Substitutions in a minibinder against the NotE carrier domain

The binder covers a mostly helical surface on the carrier domain of the nonribosomal peptide synthetase NotE from Aspergillus sp., where aliphatic side chains lie among a serine, a glutamine and several arginines.

Target sequence: PPTTATEHALQQLYADVLELPIMRISMEDSFVRLGGDSIMAVRLVGAARQAGLVLDIRDVLGTARLEEQARKATPVS

Starting design, an 84-residue minibinder: MSEEEELIAKAKEISRTAIGMFPEAVQNSRDQQVVLDVIEFALELIEEAEEEGLEDEELEKFERSLKKKKEKLERLIEEARRRQ

Computed backbone of the complex, before any changes:
Amino acid sequence: PPTTATEHALQQLYADVLELPIMRISMEDSFVRLGGDSIMAVRLVGAARQAGLVLDIRDVLGTARLEEQARKATPVS
Amino acid sequence: MSEEEELIAKAKEISRTAIGMFPEAVQNSRDQQVVLDVIEFALELIEEAEEEGLEDEELEKFERSLKKKKEKLERLIEEARRRQ
């Protein structure tokens, strides 16, 4: 279960982009392990930016877990 | 699949995504930075393949295309910042 506001927000974004129920998405999952591809990754990063979070596309398309991405996310200035 | 084949395949996937999204990024400033990030990632993977001594004609074509697109997006992003 998410433990920060950022983890909650990112979990919801994952669910929206991947079209998965939010309960299927854990903090230990990576975007790619859940079935995300590069087009979906761009959608995630774009949606996150609109929600005020800057994500690194390299992490999204790599092995970084959701909690790592949430921890590294920075606010849009 | 070998590590070399995986690197080439990933570089091509990311390149195709960047190239495919580029026209929209030219039209919509909201998407420009994300697509630039994708282009930069693709070029990093291509450079890694070159450092490993891997030769692939399609990646060479992607590299040339992506470098031109990178320059275009960098200019568009800078122009948008100056308008603020």

Every structure and every effect on binding described here is computed rather than measured. Each candidate is made from the running best and compared with it, and its substitutions are carried forward only after a predicted gain.

The first candidate, I14S in binder helix 1, gives a large predicted loss. Ile14 lightly touches target Ser38 and Leu61, whereas serine reaches only Ser38. Binder Thr17 also loses its hydrogen bond to Ser38, although binder Glu13 gains one to that residue's backbone. The isoleucine may supply nonpolar bulk that positions its neighbours.

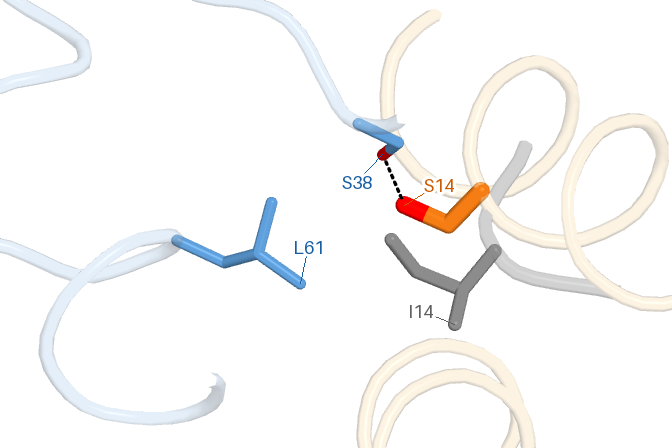
I14S is shown near target Ser38 and Leu61, with the old side chain in gray, the new one in orange and target residues in blue. Only one of the repeated predictions is pictured each time, with dashes for its possible hydrogen bonds; some don't hold up in repeat predictions, and the text doesn't count them.

F41T, in helix 2, brings a predicted loss. Phe41 lies against target Arg58 and Leu61, while threonine meets Ile57 and Arg58. New contacts appear, including a salt bridge from binder Asp37 to target Arg49, but binder Thr17 loses its hydrogen bond to target Ser38 and its packing with Ile39. A small polar group probably replaces the broad ring poorly.

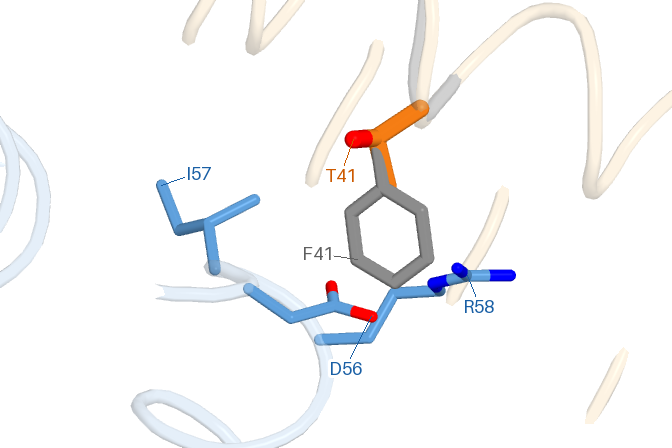
F41T is shown with target Asp56, Ile57 and Arg58, the old binder laid onto the new pose.

V38A, also in helix 2, yields a predicted gain and becomes the running best. The valine rests against target Ile57, whereas alanine only grazes Val42 and Ile57. Reduced contact does not itself explain the gain, though a smaller side chain may let the helix settle more comfortably.

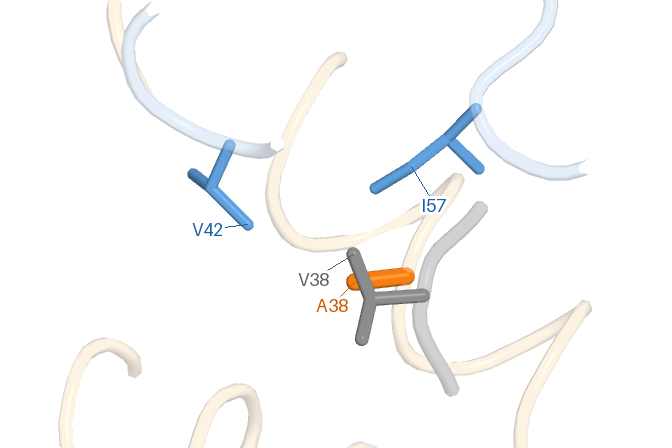
V38A is shown beside target Val42 and Ile57.

With E40K in helix 2, the predicted loss is large. Glu40 makes only slight contact with target Arg58, and lysine has no stable partner. Reversing a charge near an arginine plausibly turns attraction into repulsion, which needs no close contact.

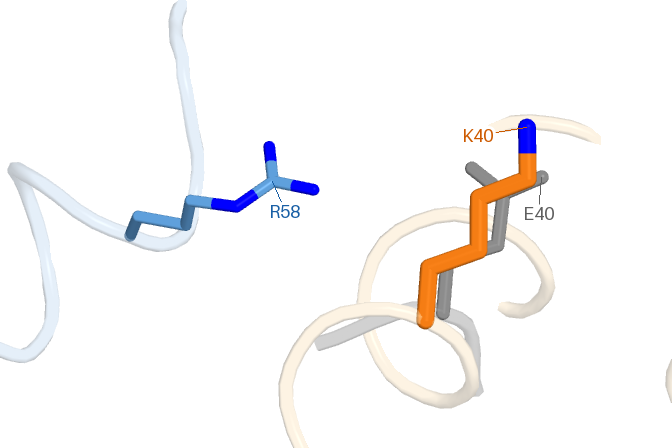
E40K is shown near target Arg58.

E13N in helix 1 and I39V in helix 2 together produce a predicted gain, and both are carried forward. Glu13 packs against target Ser38 and hydrogen bonds to its side chain and backbone, while asparagine merely brushes it. Binder position 39 has no lasting target contact in either form. The contacts do not explain the gain, and neither substitution can be credited alone.

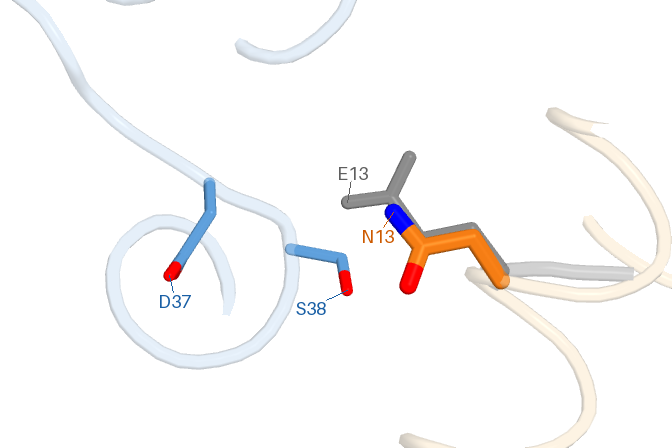
E13N is shown with target Asp37 and Ser38.

N13R leads to a large predicted loss. Both side chains only skim target Ser38, so the contacts offer no reason. A long, positively charged residue may be harder to accommodate on this part of helix 1.

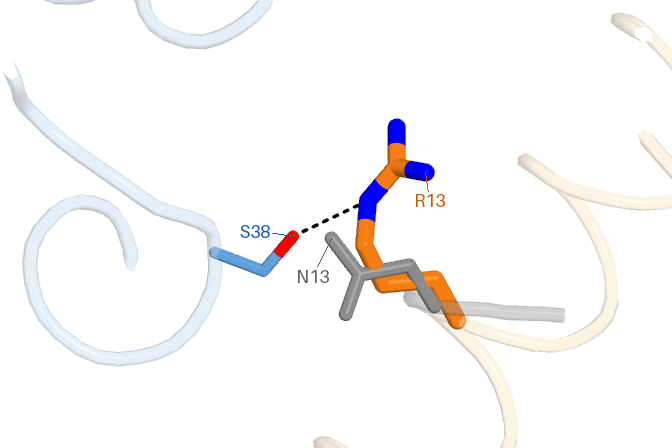
N13R is shown beside target Ser38.

Pairing R30A with Q33E in helix 2 results in a predicted loss. Alanine gives up a faint contact with target Gln50, and glutamate lies against target Arg49 much as glutamine does. The added negative charge forms no salt bridge there, and the cause of the loss remains unclear.

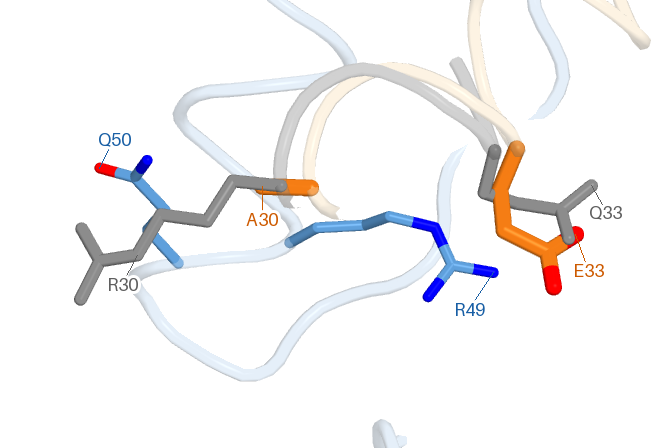
Q33E and R30A are shown with target Arg49 and Gln50.

K10I in helix 1, combined with V34L in helix 2, gives a large predicted loss. Lys10 packs against target Leu61 and donates a hydrogen bond to its backbone, a bond the isoleucine side chain cannot make. Val34 sits against target Val42, Val45 and Gly46, whereas leucine meets Val42 and Arg43. The pose shifts, bringing binder Ala38 and Phe41 onto Val42 while Met21 leaves it and Thr17 loses its hydrogen bond. Either the missing donor or the added bulk could be responsible.

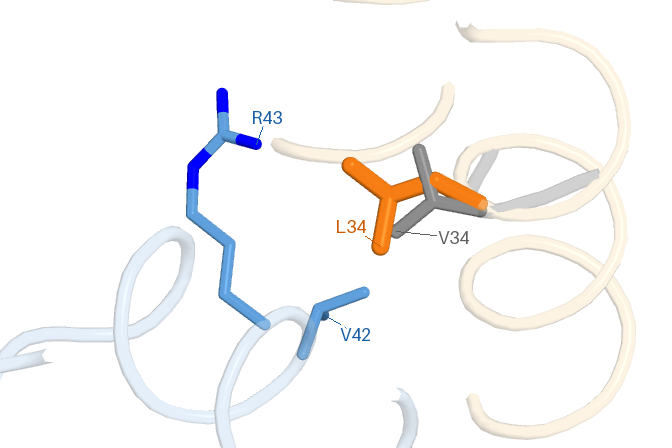
V34L is shown with target Val42 and Arg43, the old binder laid onto the new pose.

For E4K with T17V, both in helix 1, the outcome is a large predicted loss. Position 4 makes no stable target contact before or after. Valine keeps threonine's packing against target Ser38 and Ile39 but lacks the hydroxyl that bonds to Ser38. That bond is the likelier explanation, although the charge reversal may contribute.

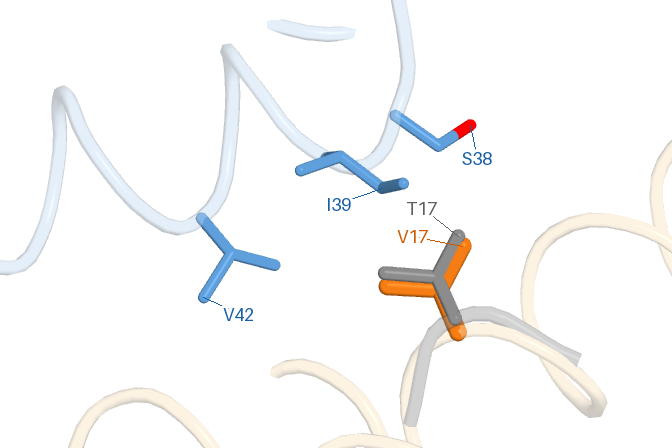
T17V is shown with target Ser38, Ile39 and Val42.

K10T alone causes a large predicted loss. The candidate cannot be placed reliably on the target, so its contacts are unknown. Threonine is presumably too short to reproduce the hydrogen bond from Lys10 to the backbone of target Leu61.

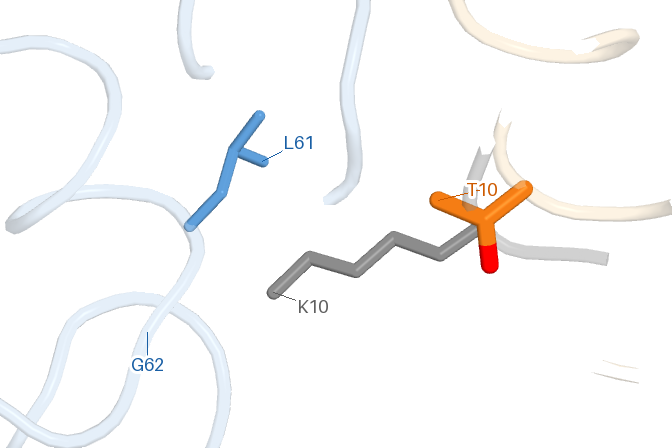
K10T is shown near target Leu61 and Gly62.

F41V and E44H, neighbours on helix 2, together bring a large predicted loss. In the running best, Phe41 spans target Ile57, Arg58 and Leu61, and Glu44 forms a salt bridge with Arg58. No dependable binding geometry emerges for the candidate, perhaps because this patch loses both its aromatic cover and its charge partner.

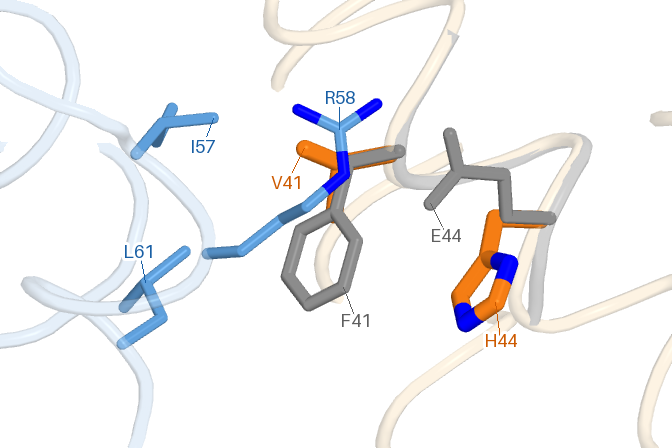
F41V and E44H are shown with target Ile57, Arg58 and Leu61, the candidate laid onto the earlier pose.

E44G by itself incurs a large predicted loss. The salt bridge to target Arg58 disappears, and glycine supplies no contact in its place. This supports a role for the charge pair, though glycine may also loosen the helix.

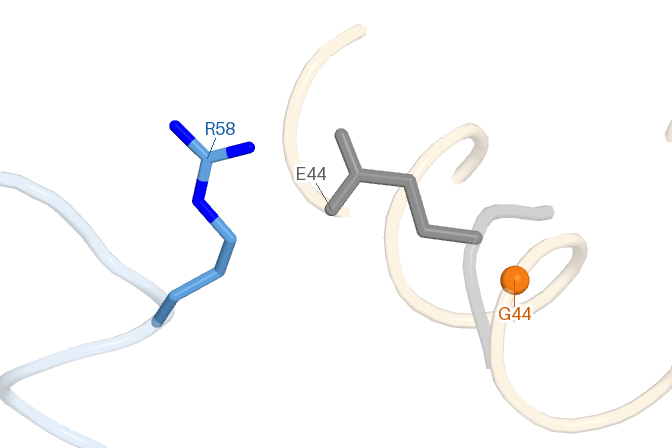
E44G is shown beside target Arg58.

M21F in helix 1 and D31W in helix 2 deliver a predicted gain, and both enter the running best. Met21 contacts target Val42, and phenylalanine extends that packing to Ile39. Asp31 has no stable partner, whereas tryptophan covers target Val42 and Gly46. Binder Val34 meanwhile trades Gly46 for Arg49. The rings probably bury more nonpolar surface, with the target glycine leaving room for a large group, but their contributions are not separated.

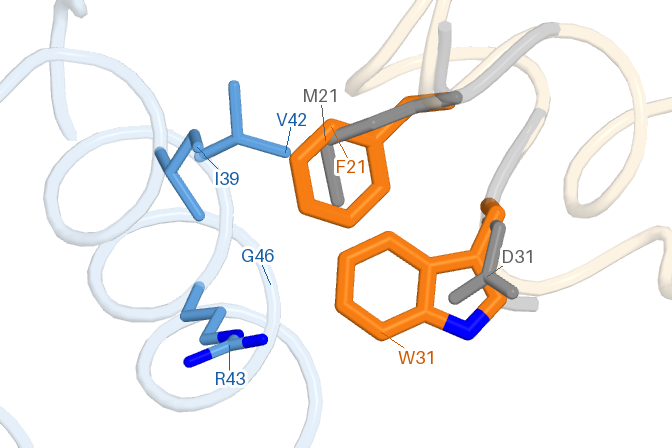
M21F and D31W are shown with target Ile39, Val42, Arg43 and Gly46.

R30E with V39I, both in helix 2, leaves the prediction essentially unchanged, and neither is kept. Glutamate, like arginine, hydrogen bonds to target Gln50, though without the accompanying packing. Binder position 39 still has no lasting target contact, and Val34 regains target Gly46. A neutral amide can pair with either charge, which may explain the tolerance at position 30.

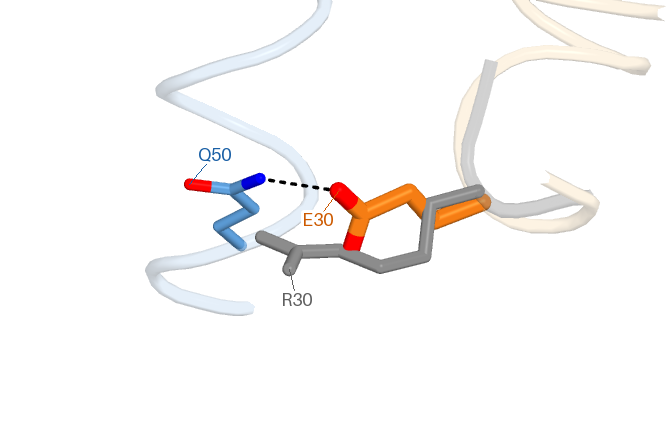
R30E is shown beside target Gln50.

R30L with W31I makes little predicted difference, so the running best stands. Leucine only grazes target Gln50, and isoleucine loses the tryptophan's contacts with Val42 and Gly46. Binder Phe21 picks up target Arg43, while Val34 leaves Arg49. The Gln50 hydrogen bond and the tryptophan thus appear dispensable here, possibly because Phe21 compensates.

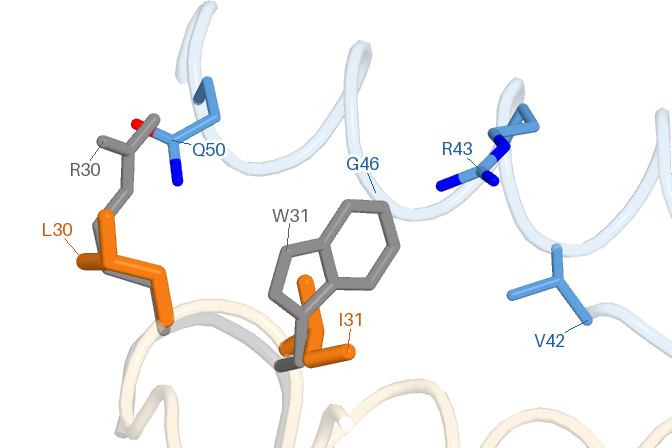
W31I and R30L are shown with target Val42, Arg43, Gly46 and Gln50.

Combining R30A with F41Q produces a large predicted loss. Alanine cannot keep the hydrogen bond to target Gln50, and glutamine retains only Arg58 of the ring's partners, leaving Ile57 and Leu61. Binder Lys10 also loses its bond to the Leu61 backbone. Since position 30 accepts other changes and F41T alone is unfavorable, removal of the ring is the more probable cause.

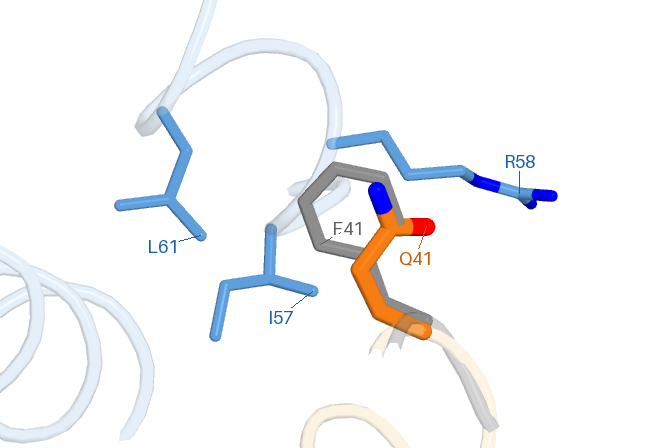
F41Q is shown with target Ile57, Arg58 and Leu61.

The candidate bearing K10F and F41K shows a large predicted loss. Its placement on the target is uncertain, so no new contacts can be assigned. It removes the donor to the backbone of target Leu61 and puts a positive charge where the ring meets Arg58, and either could be costly.

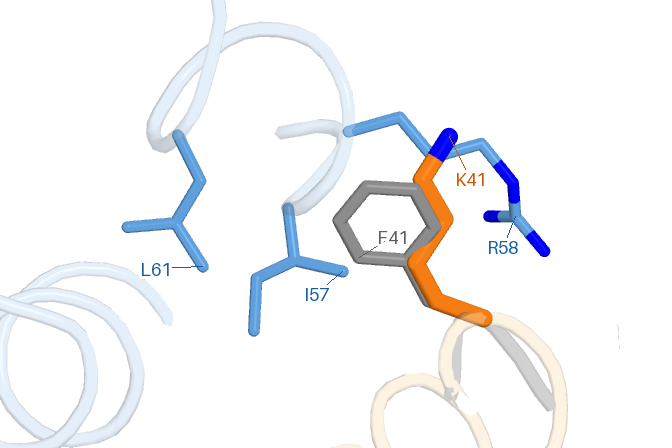
F41K is shown with target Ile57, Arg58 and Leu61, the candidate laid onto the earlier pose.

V34L with E44Q gives a large predicted loss. Leucine packs against target Val42 and Val45 instead of Val45 and Arg49, and binder Arg30, Trp31 and Gln33 each lose packing. Neutral glutamine reduces the salt bridge with target Arg58 to a glancing contact. Crowding and the missing charge may both contribute.

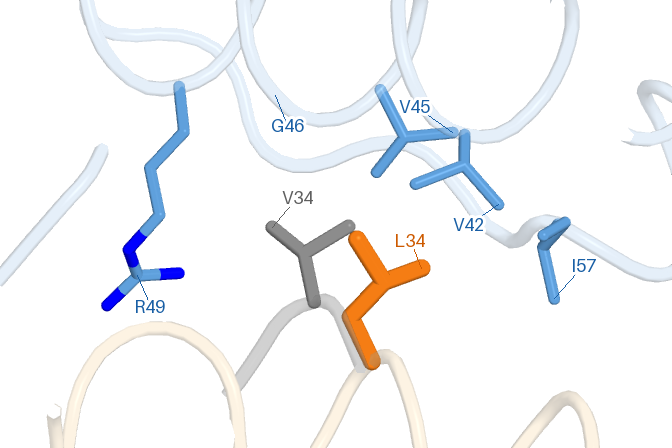
V34L is shown with target Val42, Val45, Gly46, Arg49 and Ile57.

When T17W accompanies E44W, the predicted loss is large. The hydroxyl that bonds to target Ser38 and the carboxylate that pairs with Arg58 are both replaced, and no reliable pose is found. Bulky rings probably fit one or both of these polar sites poorly.

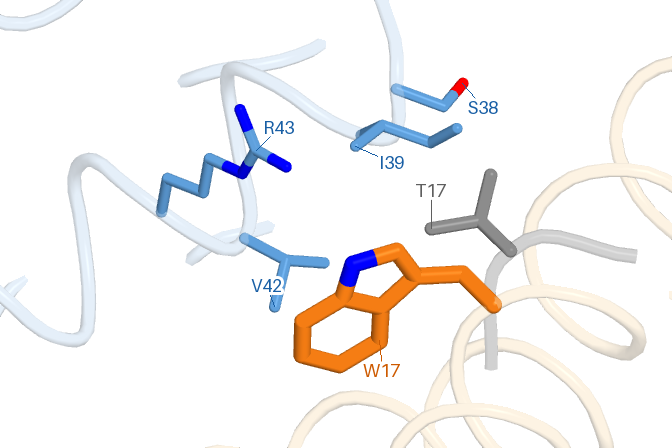
T17W is shown with target Ser38, Ile39, Val42 and Arg43, the candidate laid onto the earlier pose.

The best design overall carries E13N, M21F, D31W, V38A and I39V. It represents a large predicted gain over the start, and its interface is modelled with confidence.

Final sequence: MSEEEELIAKAKNISRTAIGFFPEAVQNSRWQQVVLDAVEFALELIEEAEEEGLEDEELEKFERSLKKKKEKLERLIEEARRRQ

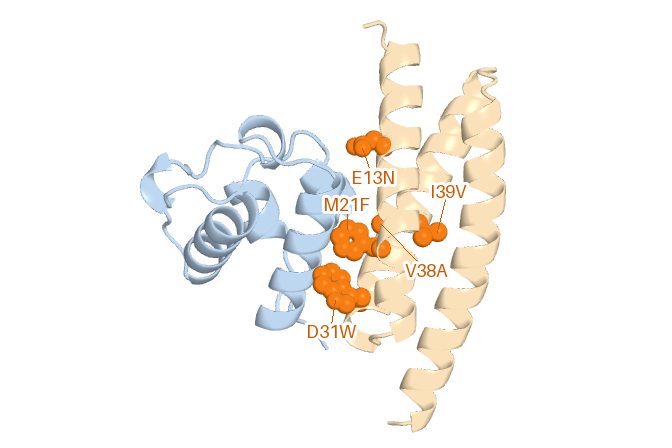
The whole final complex is shown with the target in pale blue, the binder in pale orange and side chains that differ from the start as orange spheres.

Against this target, the predictions favor nonpolar packing flanked by specific polar contacts. On binder helix 1, they favor lysine at position 10 to reach the backbone of target Leu61, isoleucine at 14 to pack against that residue, and threonine at 17 to bond with target Ser38. Binder Asn13 also bonds to Ser38 in the final model. On helix 2, they favor phenylalanine at 41 across target Ile57, Arg58 and Leu61, glutamates at 40 and 44 near Arg58, a compact valine at 34 and a small alanine at 38. Aromatic residues at binder positions 21 and 31 are favored as a pair around target Val42, although positions 30 and 31 appear to allow alternatives. The predictions disfavor arginine at 13, lysine at 40, serine at 14 and every tested replacement of Lys10, Phe41 or Glu44. Leucine at 34 and removal of the hydroxyl at 17 also look best avoided, though that evidence comes only from paired substitutions.